The target is the DH domain of Rho1 guanine nucleotide exchange factor 2 from Schizosaccharomyces pombe.

Target sequence: KRQEIIFEVIYTERDFVRDLEYIRDFWIKPLSTSNVIPENNRQQFIRCVFHNIMQIHAVNSRLSNALNRTQTLQPVVNTIGDLFLDYVPKFEPFIKYGANQAIAKFEFEREKSTNRNFANYVHEVERLRESRKLELNGYLTKPTTRLARYPLLLSGVLKYTDKDNPDTENIPRVIEMIREFLTKLNYE

Starting minibinder: SNNSSGLSPAMQEMNTFNAYLILSKKLQAAREAGDEKAVRGRLKRIKDFMKFLKKEGVLPSEKKMKKMLRVLKKNHGIDDETAQMVMDIYLEVK

Structure prediction before any mutation:
């Protein structure tokens, strides 16, 4: 039961990183190198819609690589709280990203409604098999939903963790740190 | 999850609050710099954003808008004049 949840943490982290790379490869890079968005507005648009999502990718690709190495070296993974303690302090980019999401959605929809070439690009990319039937706005919400999902997954691991396992001390600390980030998204 | 967001209603509301904070801060900075062209541009961006929210069915009620602006003034350093400019745009759009 515990290992199933740990593998879910690992596999869903891998999926999260893949989704960020999809955004890079099918949206950010092609828009940066084409005339779909006029040159005088191109970099501003990309910065507005995608913001610092590649900072999140940098952090979480390293977390995913560390989790994958642990799984490769240990057929039964004993601890994951130590890895998360190393990486969660680097999650500040999630806060910056989340604060911009409503503006990003607005700018995306405005460009789609006023730029026929961009509207055609959106239609064509979202129909690709690689898009897996999810619109760009659905992908752009994934960082914030991922951040919110970690406490749920890690609480599940903790539930089945023996009291002499370091995860019993480490996982509650990780969950507290993530909840502090989620609280920062509230500006209250 | 739905096809527009995937976020809970509370998180959607907070994202909208964050957008108003960002836009209001930029308007206030333009006002403080005395840059009248930038002020006009910032006002237009706020108006377009509110029209977008109205089209999406998520423009806040007048009561919620007043509450948001009170929080921005009290807790986030937005001055009375900037808040009033934002409220005036809201009243025009609603």
């Amino acid at each position: 039961k515990r290992q199933e949840i740990i593998f879910e943490v690992i596999y869903t982290e891998r999926d999260f990183v893949r989704d960020l790379e999809y955004i890079r490869d099918f949206w950010i890079k092609p828009l940066s190198t084409s005339n779909v968005i006029p040159e005088n507005n191109r970099q501003q648009f990309i910065r507005c819609v995608f913001h610092n999502i590649m900072q999140i990718h940098a952090v979480n690709s390293r977390l995913s690589n560390a989790l994958n190495r642990t799984q490769t070296l240990q057929p039964v993974v004993n601890t994951i709280g130590d890895l998360f303690l190393d990486y969660v302090p680097k999650f500040e980019p999630f806060i910056k990203y989340g604060a911009n999401q409503a503006i990003a959605k607005f700018e995306f929809e405005r460009e789609k409604s006023t730029n026929r070439n961009f509207a055609n690009y959106v239609h064509e990319v979202e129909r690709l098999r690689e898009s897996r039937k999810l619109e760009l706005n659905g992908y752009l919400t994934k960082p914030t939903t991922r951040l919110a999902r970690y406490p749920l997954l890690l609480s599940g691991v903790l539930k089945y963790t023996d009291k002499d396992n370091p995860d019993t001390e480490n996982i509650p600390r990780v969950i507290e740190m993530i909840r502090e980030f989620l609280t920062k998204l509230n500006y209250e | 999850s739905n096809n527009s967001s995937g976020l809970s209603p509370a998180m959607q509301e907070m994202n909208t609050f964050n957008a108003y904070l960002i836009l209001s801060k930029k308007l206030q900075a333009a006002r403080e710099a005395g840059d009248e062209k930038a002020v006009r541009g910032r006002l237009k961006r706020i108006k377009d954003f509110m029209k977008f929210l109205k089209k999406e069915g998520v423009l806040p009620s007048e009561k919620k808008m007043k509450k948001m602006l009170r929080v921005l003034k009290k807790n986030h350093g937005i001055d009375d004049e900037t808040a009033q400019m934002v409220m005036d745009i809201y009243l025009e759009v609603k």

All structures and binding effects here are computed predictions, not experimental measurements.

## Mutant 1

Q: Should I expect S5G+L23V to leave binding intact, or change it?

A: Change it, for the worse: predicted binding falls below that of the starting design, which remains the reference. There, binder Ser5 makes a backbone hydrogen bond with target Thr141, and Leu23 in helix 1 rests on target Ile103. The mutant cannot be placed reliably; perhaps glycine loosens the loop, or the shorter valine misses Ile103.

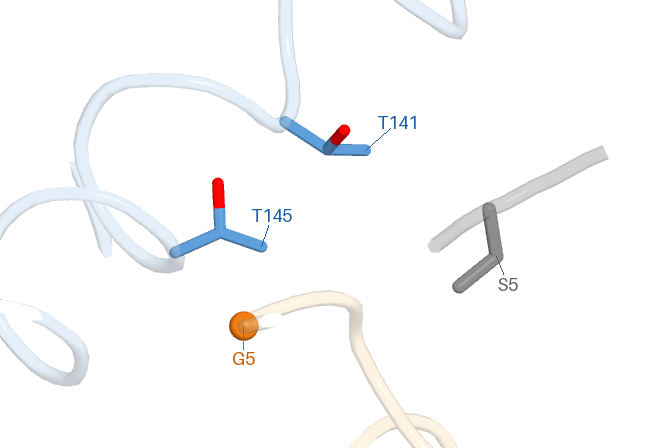
S5G on the reference pose, with the old side chain gray, the new orange, and target Thr141 and Thr145 blue. Dashes in these pictures mark polar contacts in a single prediction; some don't hold up in repeat predictions, and the text doesn't count them.

## Mutant 2

Q: Is L7H+R45Y predicted to be a stronger binder than the reference, or a weaker one?

A: A much stronger one, and it becomes the reference. In binder helix 2, Arg45 pairs with target Glu107 but lies near the similarly charged Arg110. Tyr45 hydrogen-bonds to Glu107 and packs against it and target Phe106, plausibly replacing repulsion with aromatic contact. Binder His7 keeps leucine's contacts with target Thr141 and Thr144 and may also contribute.

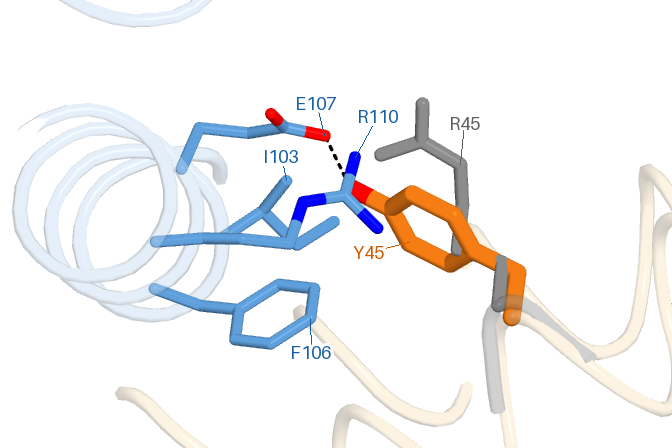
R45Y with target Phe106, Glu107 and Arg110.

## Mutant 3

Q: What would you expect if N2L+M14L were applied to the binder?

A: Expect roughly unchanged binding, so the reference stays. Binder position 2 has no lasting contact either way. Position 14 trades target Asn186 for Gln101 and Ala102, while binder Asn18 loses target Glu188.

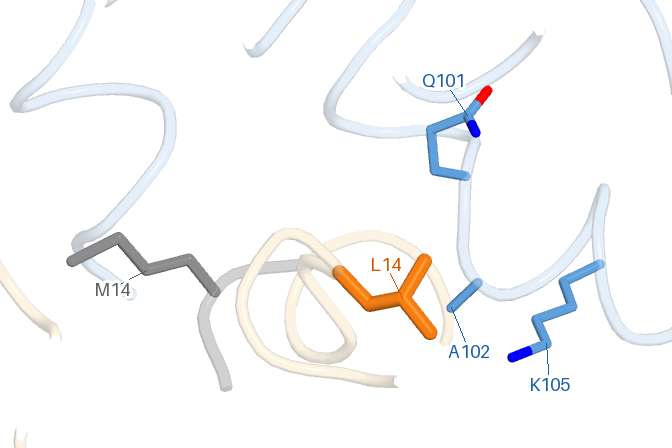
M14L with target Gln101, Ala102 and Lys105, the old binder laid onto the new pose.

## Mutant 4

Q: Does N15L+D48E give better predicted affinity than the reference has?

A: No, poorer affinity. Binder Leu15 settles against target Gly98 and Gln101, which asparagine only grazes. Binder Glu48 keeps target Phe106 and adds a salt bridge to Arg110. These added contacts do not explain the decline.

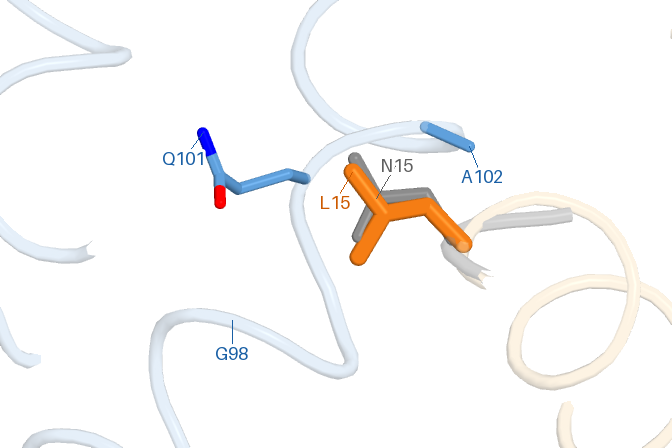
N15L with target Gly98, Gln101 and Ala102.

## Mutant 5

Q: Does T16S+F49S hurt predicted binding?

A: Yes, badly, and no reliable pose emerges. In the reference, binder Phe49 covers target Ala102 and Phe106, while binder Thr16 only brushes Ala102. Swapping a large hydrophobic ring for a small polar serine is the likelier cause.

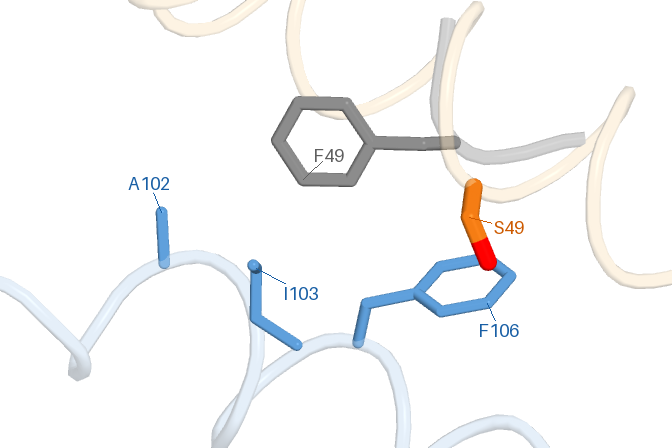
F49S with target Ala102, Ile103 and Phe106.

## Mutant 6

Q: Should I expect D48Y+E56Q to preserve binding, or change it?

A: Expect a change for the worse. Binder Tyr48 touches target Phe106 as aspartate does, but neutral Gln56 gives up the salt bridge to target Lys105. The binder also shifts, and its Asn18 leaves target Glu188. Either added bulk or lost charge could be responsible.

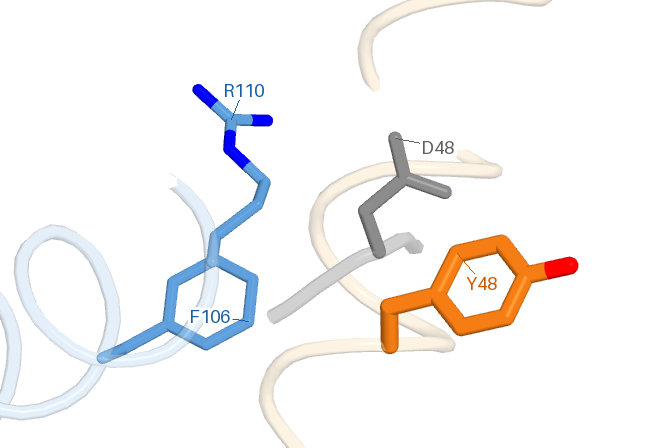
D48Y with target Phe106 and Arg110.

## Mutant 7

Q: Which better describes A19V+Y45D: a stronger predicted binder than the reference, or a weaker one?

A: A far weaker one, with no dependable pose. Aspartate removes the binder's Tyr45 ring from target Phe106 and would bring negative charge near Glu107. Branched valine may also crowd the spot where binder Ala19 meets target Ile103.

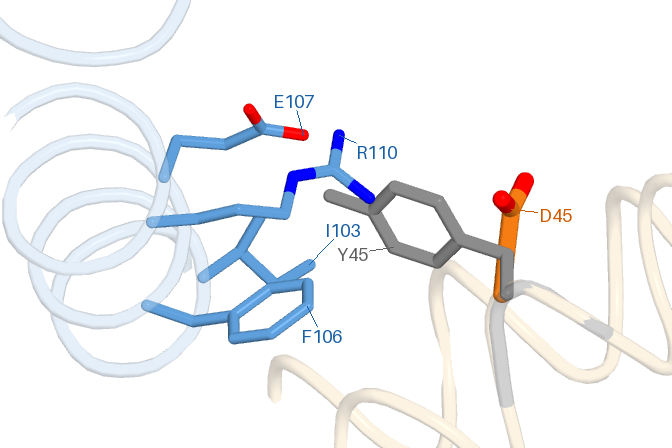
Y45D on the reference pose, with target Phe106, Glu107 and Arg110.

## Mutant 8

Q: What would you expect from applying A19M+F49I?

A: Weaker binding, most likely. Binder Met19 reaches target Ala102 as well as Ile103, while binder Ile49 keeps target Phe106 but loses Ala102. The longer methionine apparently cannot stand in for the flat ring, or is itself too bulky.

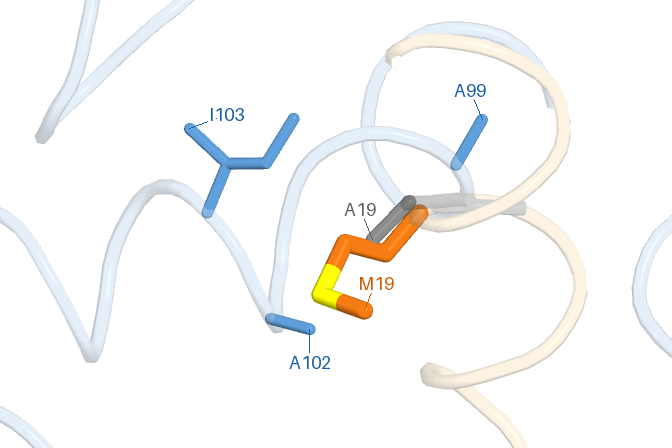
A19M with target Ala99, Ala102 and Ile103.

## Mutant 9

Q: Does A19K+Y45R improve on the reference's computed affinity?

A: No, it is far poorer, and the binder's placement is uncertain. Binder Lys19 would press a charge against hydrophobic target Ile103, and arginine at 45 would restore the likely repulsion with target Arg110.

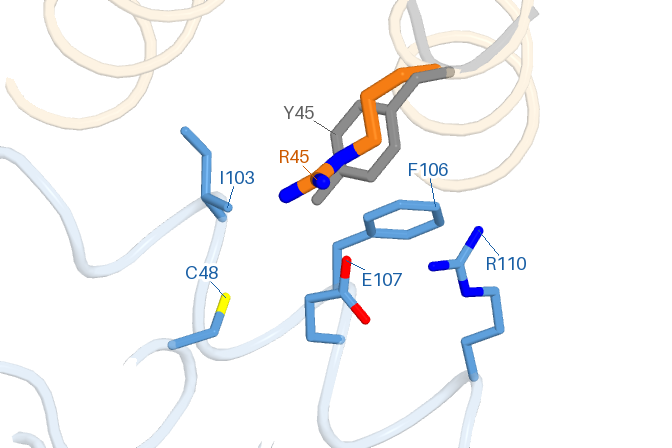
Y45R on the reference pose, with target Phe106, Glu107 and Arg110.

## Mutant 10

Q: Does F17G+M50T hurt modelled binding?

A: No, it helps, and this mutant becomes the reference. Binder position 17 only skims target Tyr187 before and after, and position 50 makes no stable contact. Elsewhere, Met68 and Val71 of binder helix 3 now meet Tyr187, and binder Asn18 moves its hydrogen bond from the backbone of target Glu188 to that of Tyr187. Removing the phenyl ring may make room for this arrangement.

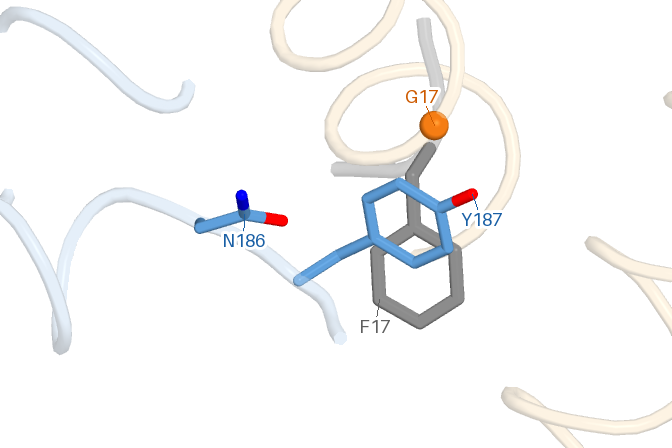
F17G with target Asn186 and Tyr187.

## Mutant 11

Q: Should I expect G17F+M68I to leave binding intact, or alter it?

A: Expect it to weaken. The restored binder Phe17 lies against target Tyr187, but binder residues 68 and 71 lose that contact, and Asn18 and His76 lose their hydrogen bonds to its backbone. This fits the idea that the ring gets in the way, though Ile68 may share the blame.

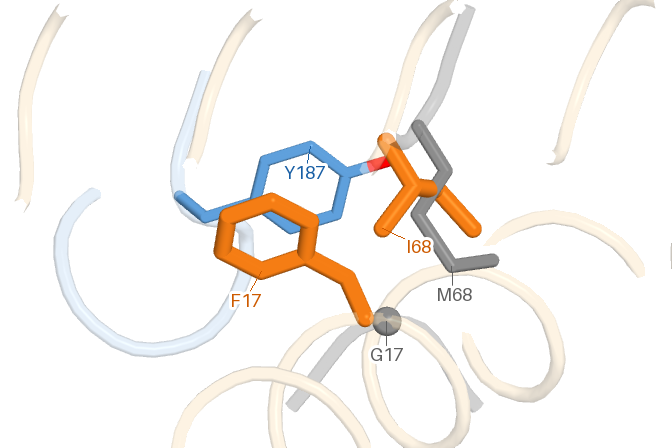
G17F+M68I with target Tyr187.

## Mutant 12

Q: Is M11N+N15Y a stronger or a weaker predicted binder than the reference?

A: Neither; it is about equivalent and is not kept. Binder Tyr15 gains packing against target Gln101, while Asn11 gives up methionine's contact with target Thr144 and binder His7 leaves target Thr141. The changes may cancel, or each may matter little.

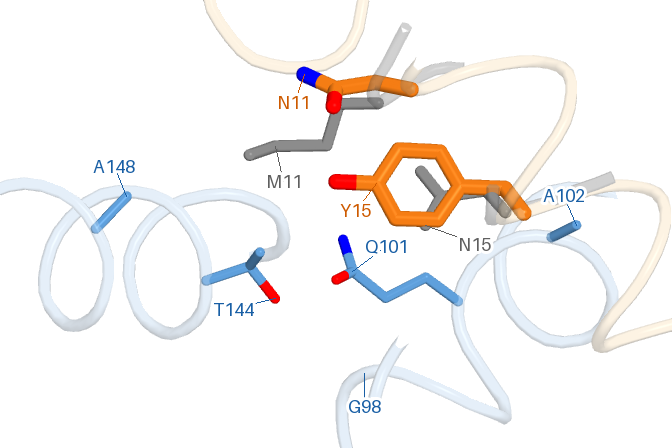
M11N+N15Y with target Gly98, Gln101, Ala102 and Thr144.

## Mutant 13

Q: What would you expect if the binder carried N15L+Y45W?

A: Expect weaker binding, probably. Binder Leu15, like asparagine, hardly touches the target here. Binder Trp45 keeps target Phe106 but loses both packing and the hydrogen bond with Glu107, suggesting that tyrosine's hydroxyl matters alongside its ring. Binder Asn18 also loses its bond to target Tyr187.

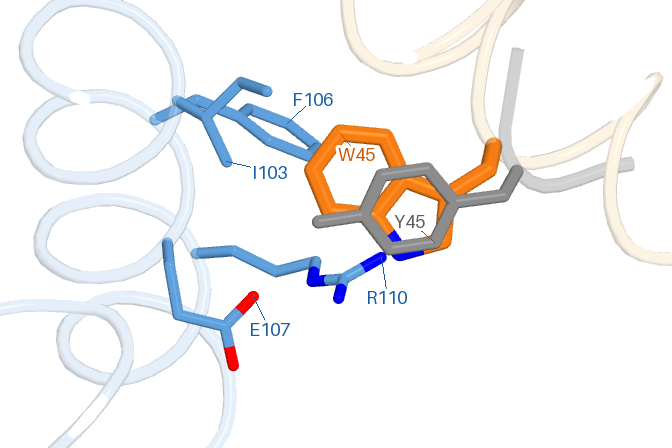
Y45W with target Phe106, Glu107 and Arg110.

## Mutant 14

Q: Does M14R+F52W give better predicted affinity than the reference has?

A: No, about equal affinity, so the reference stands. Binder Arg14 keeps methionine's contacts with target Leu185 and Asn186, presumably through its long carbon chain. Binder Trp52 covers target Lys105, Phe106 and Glu109, as phenylalanine does. Binder Glu56 loses its salt bridge without evident net cost.

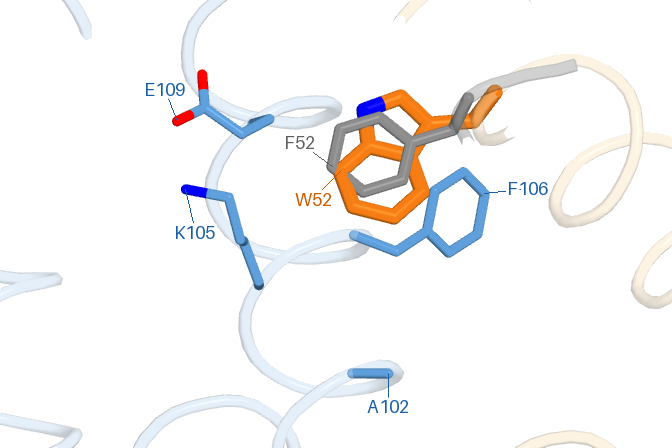
F52W with target Lys105, Phe106 and Glu109.

## Mutant 15

Q: Does N15L+Y45D hurt predicted binding?

A: Yes, severely. Binder Leu15 meets target Gly98, but Asp45 merely brushes target Arg110, abandoning Phe106 and Glu107. Y45D has now fared very poorly with two different partners, which points to position 45.

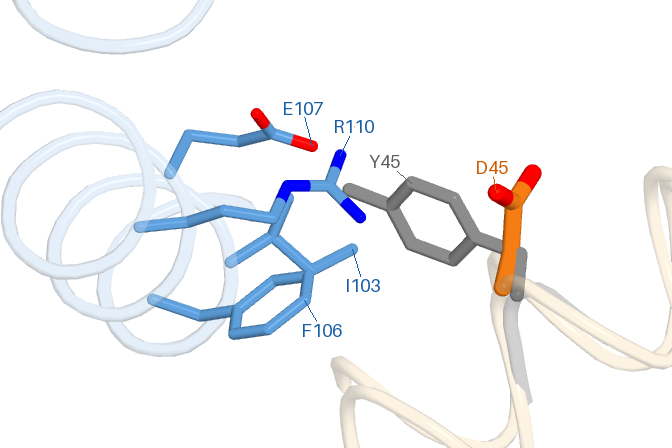
Y45D with target Phe106, Glu107 and Arg110.

## Mutant 16

Q: Should I expect binding to stay the same with H7Q+E13L, or change?

A: It is predicted to worsen. Binder Gln7 only grazes target Thr141, where histidine packs, and Leu13 drops glutamate's faint contact with target Tyr187. Binder Val71 also loses target Glu188. These small changes leave the cause unclear.

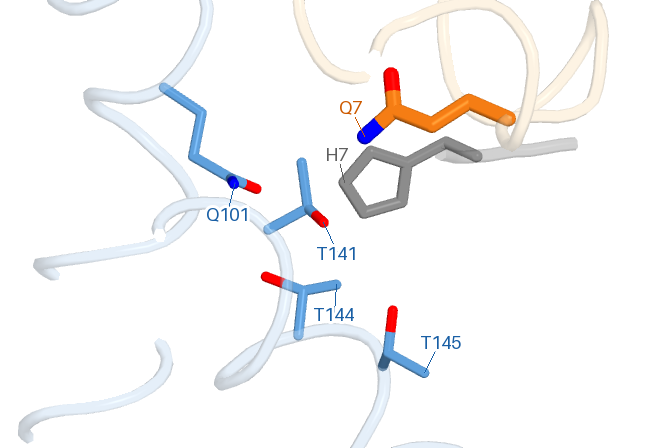
H7Q with target Gln101, Thr141 and Thr144.

## Mutant 17

Q: Which better describes F49I+V71N: stronger or weaker in modelled binding?

A: Weaker than the reference. Binder Ile49 keeps target Phe106 but exchanges Ala102 for Ile103. Polar binder Asn71 retains target Tyr187 but loses Glu188, and binder His76 trades its hydrogen bond to Tyr187 for packing. Both F49I mutants decline, suggesting that this site prefers an aromatic ring.

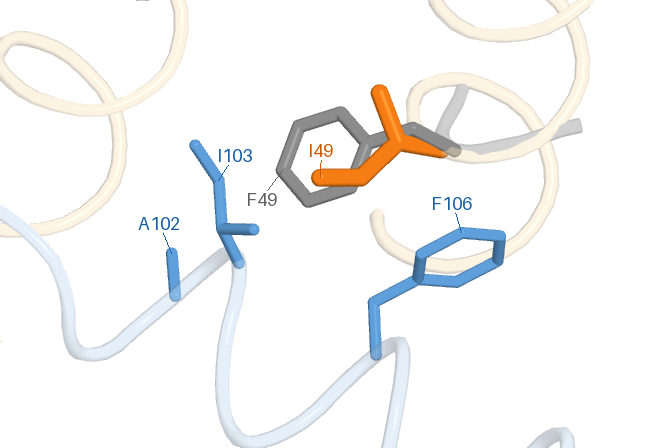
F49I with target Ala102, Ile103 and Phe106.

## Mutant 18

Q: What would you expect of H7S+F52W against this target?

A: Expect roughly unchanged binding, with the reference retained. Binder Ser7 lets go of target Thr141, so that contact seems dispensable. Binder Trp52 again covers target Lys105, Phe106 and Glu109, while binder Asp48 loses its packing and Glu56 its salt bridge.

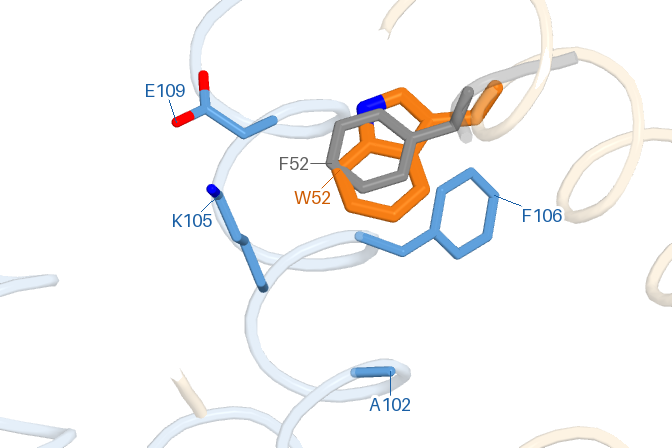
F52W with target Ala102, Lys105, Phe106 and Glu109.

## What the predictions favor

The best design is mutant 10, carrying L7H+F17G+R45Y+M50T. It has a confidently modelled interface and is predicted to bind far better than the start.

Final sequence: SNNSSGHSPAMQEMNTGNAYLILSKKLQAAREAGDEKAVRGRLKYIKDFTKFLKKEGVLPSEKKMKKMLRVLKKNHGIDDETAQMVMDIYLEVK

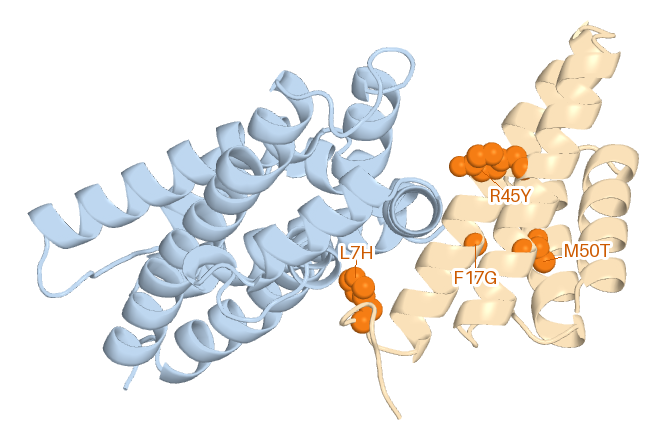
The final complex, with the target pale blue, the binder pale orange and side chains that differ from the start as orange spheres.

Because the mutations come in pairs, preferences at single positions are inferences. Along the target helix from Ala99 to Arg110, the predictions favor aromatic binder residues: Tyr45 to contact target Phe106 and hydrogen-bond to Glu107, Phe49 over target Ala102 and Phe106, and phenylalanine or tryptophan at 52. The binder's small Ala19 and aliphatic Ile22 and Leu23 cover target Ile103.

At the target loop around Tyr187, they favor binder Gly17, hydrophobic Met68, Val71 and Leu72, and hydrogen bonds from binder Asn18 and His76 to the target backbone. Binder positions 2, 11 and 14 appear more tolerant. The substitutions to avoid are a charge of either sign or tryptophan at 45, serine or isoleucine at 49, and possibly larger side chains at 17 and 19.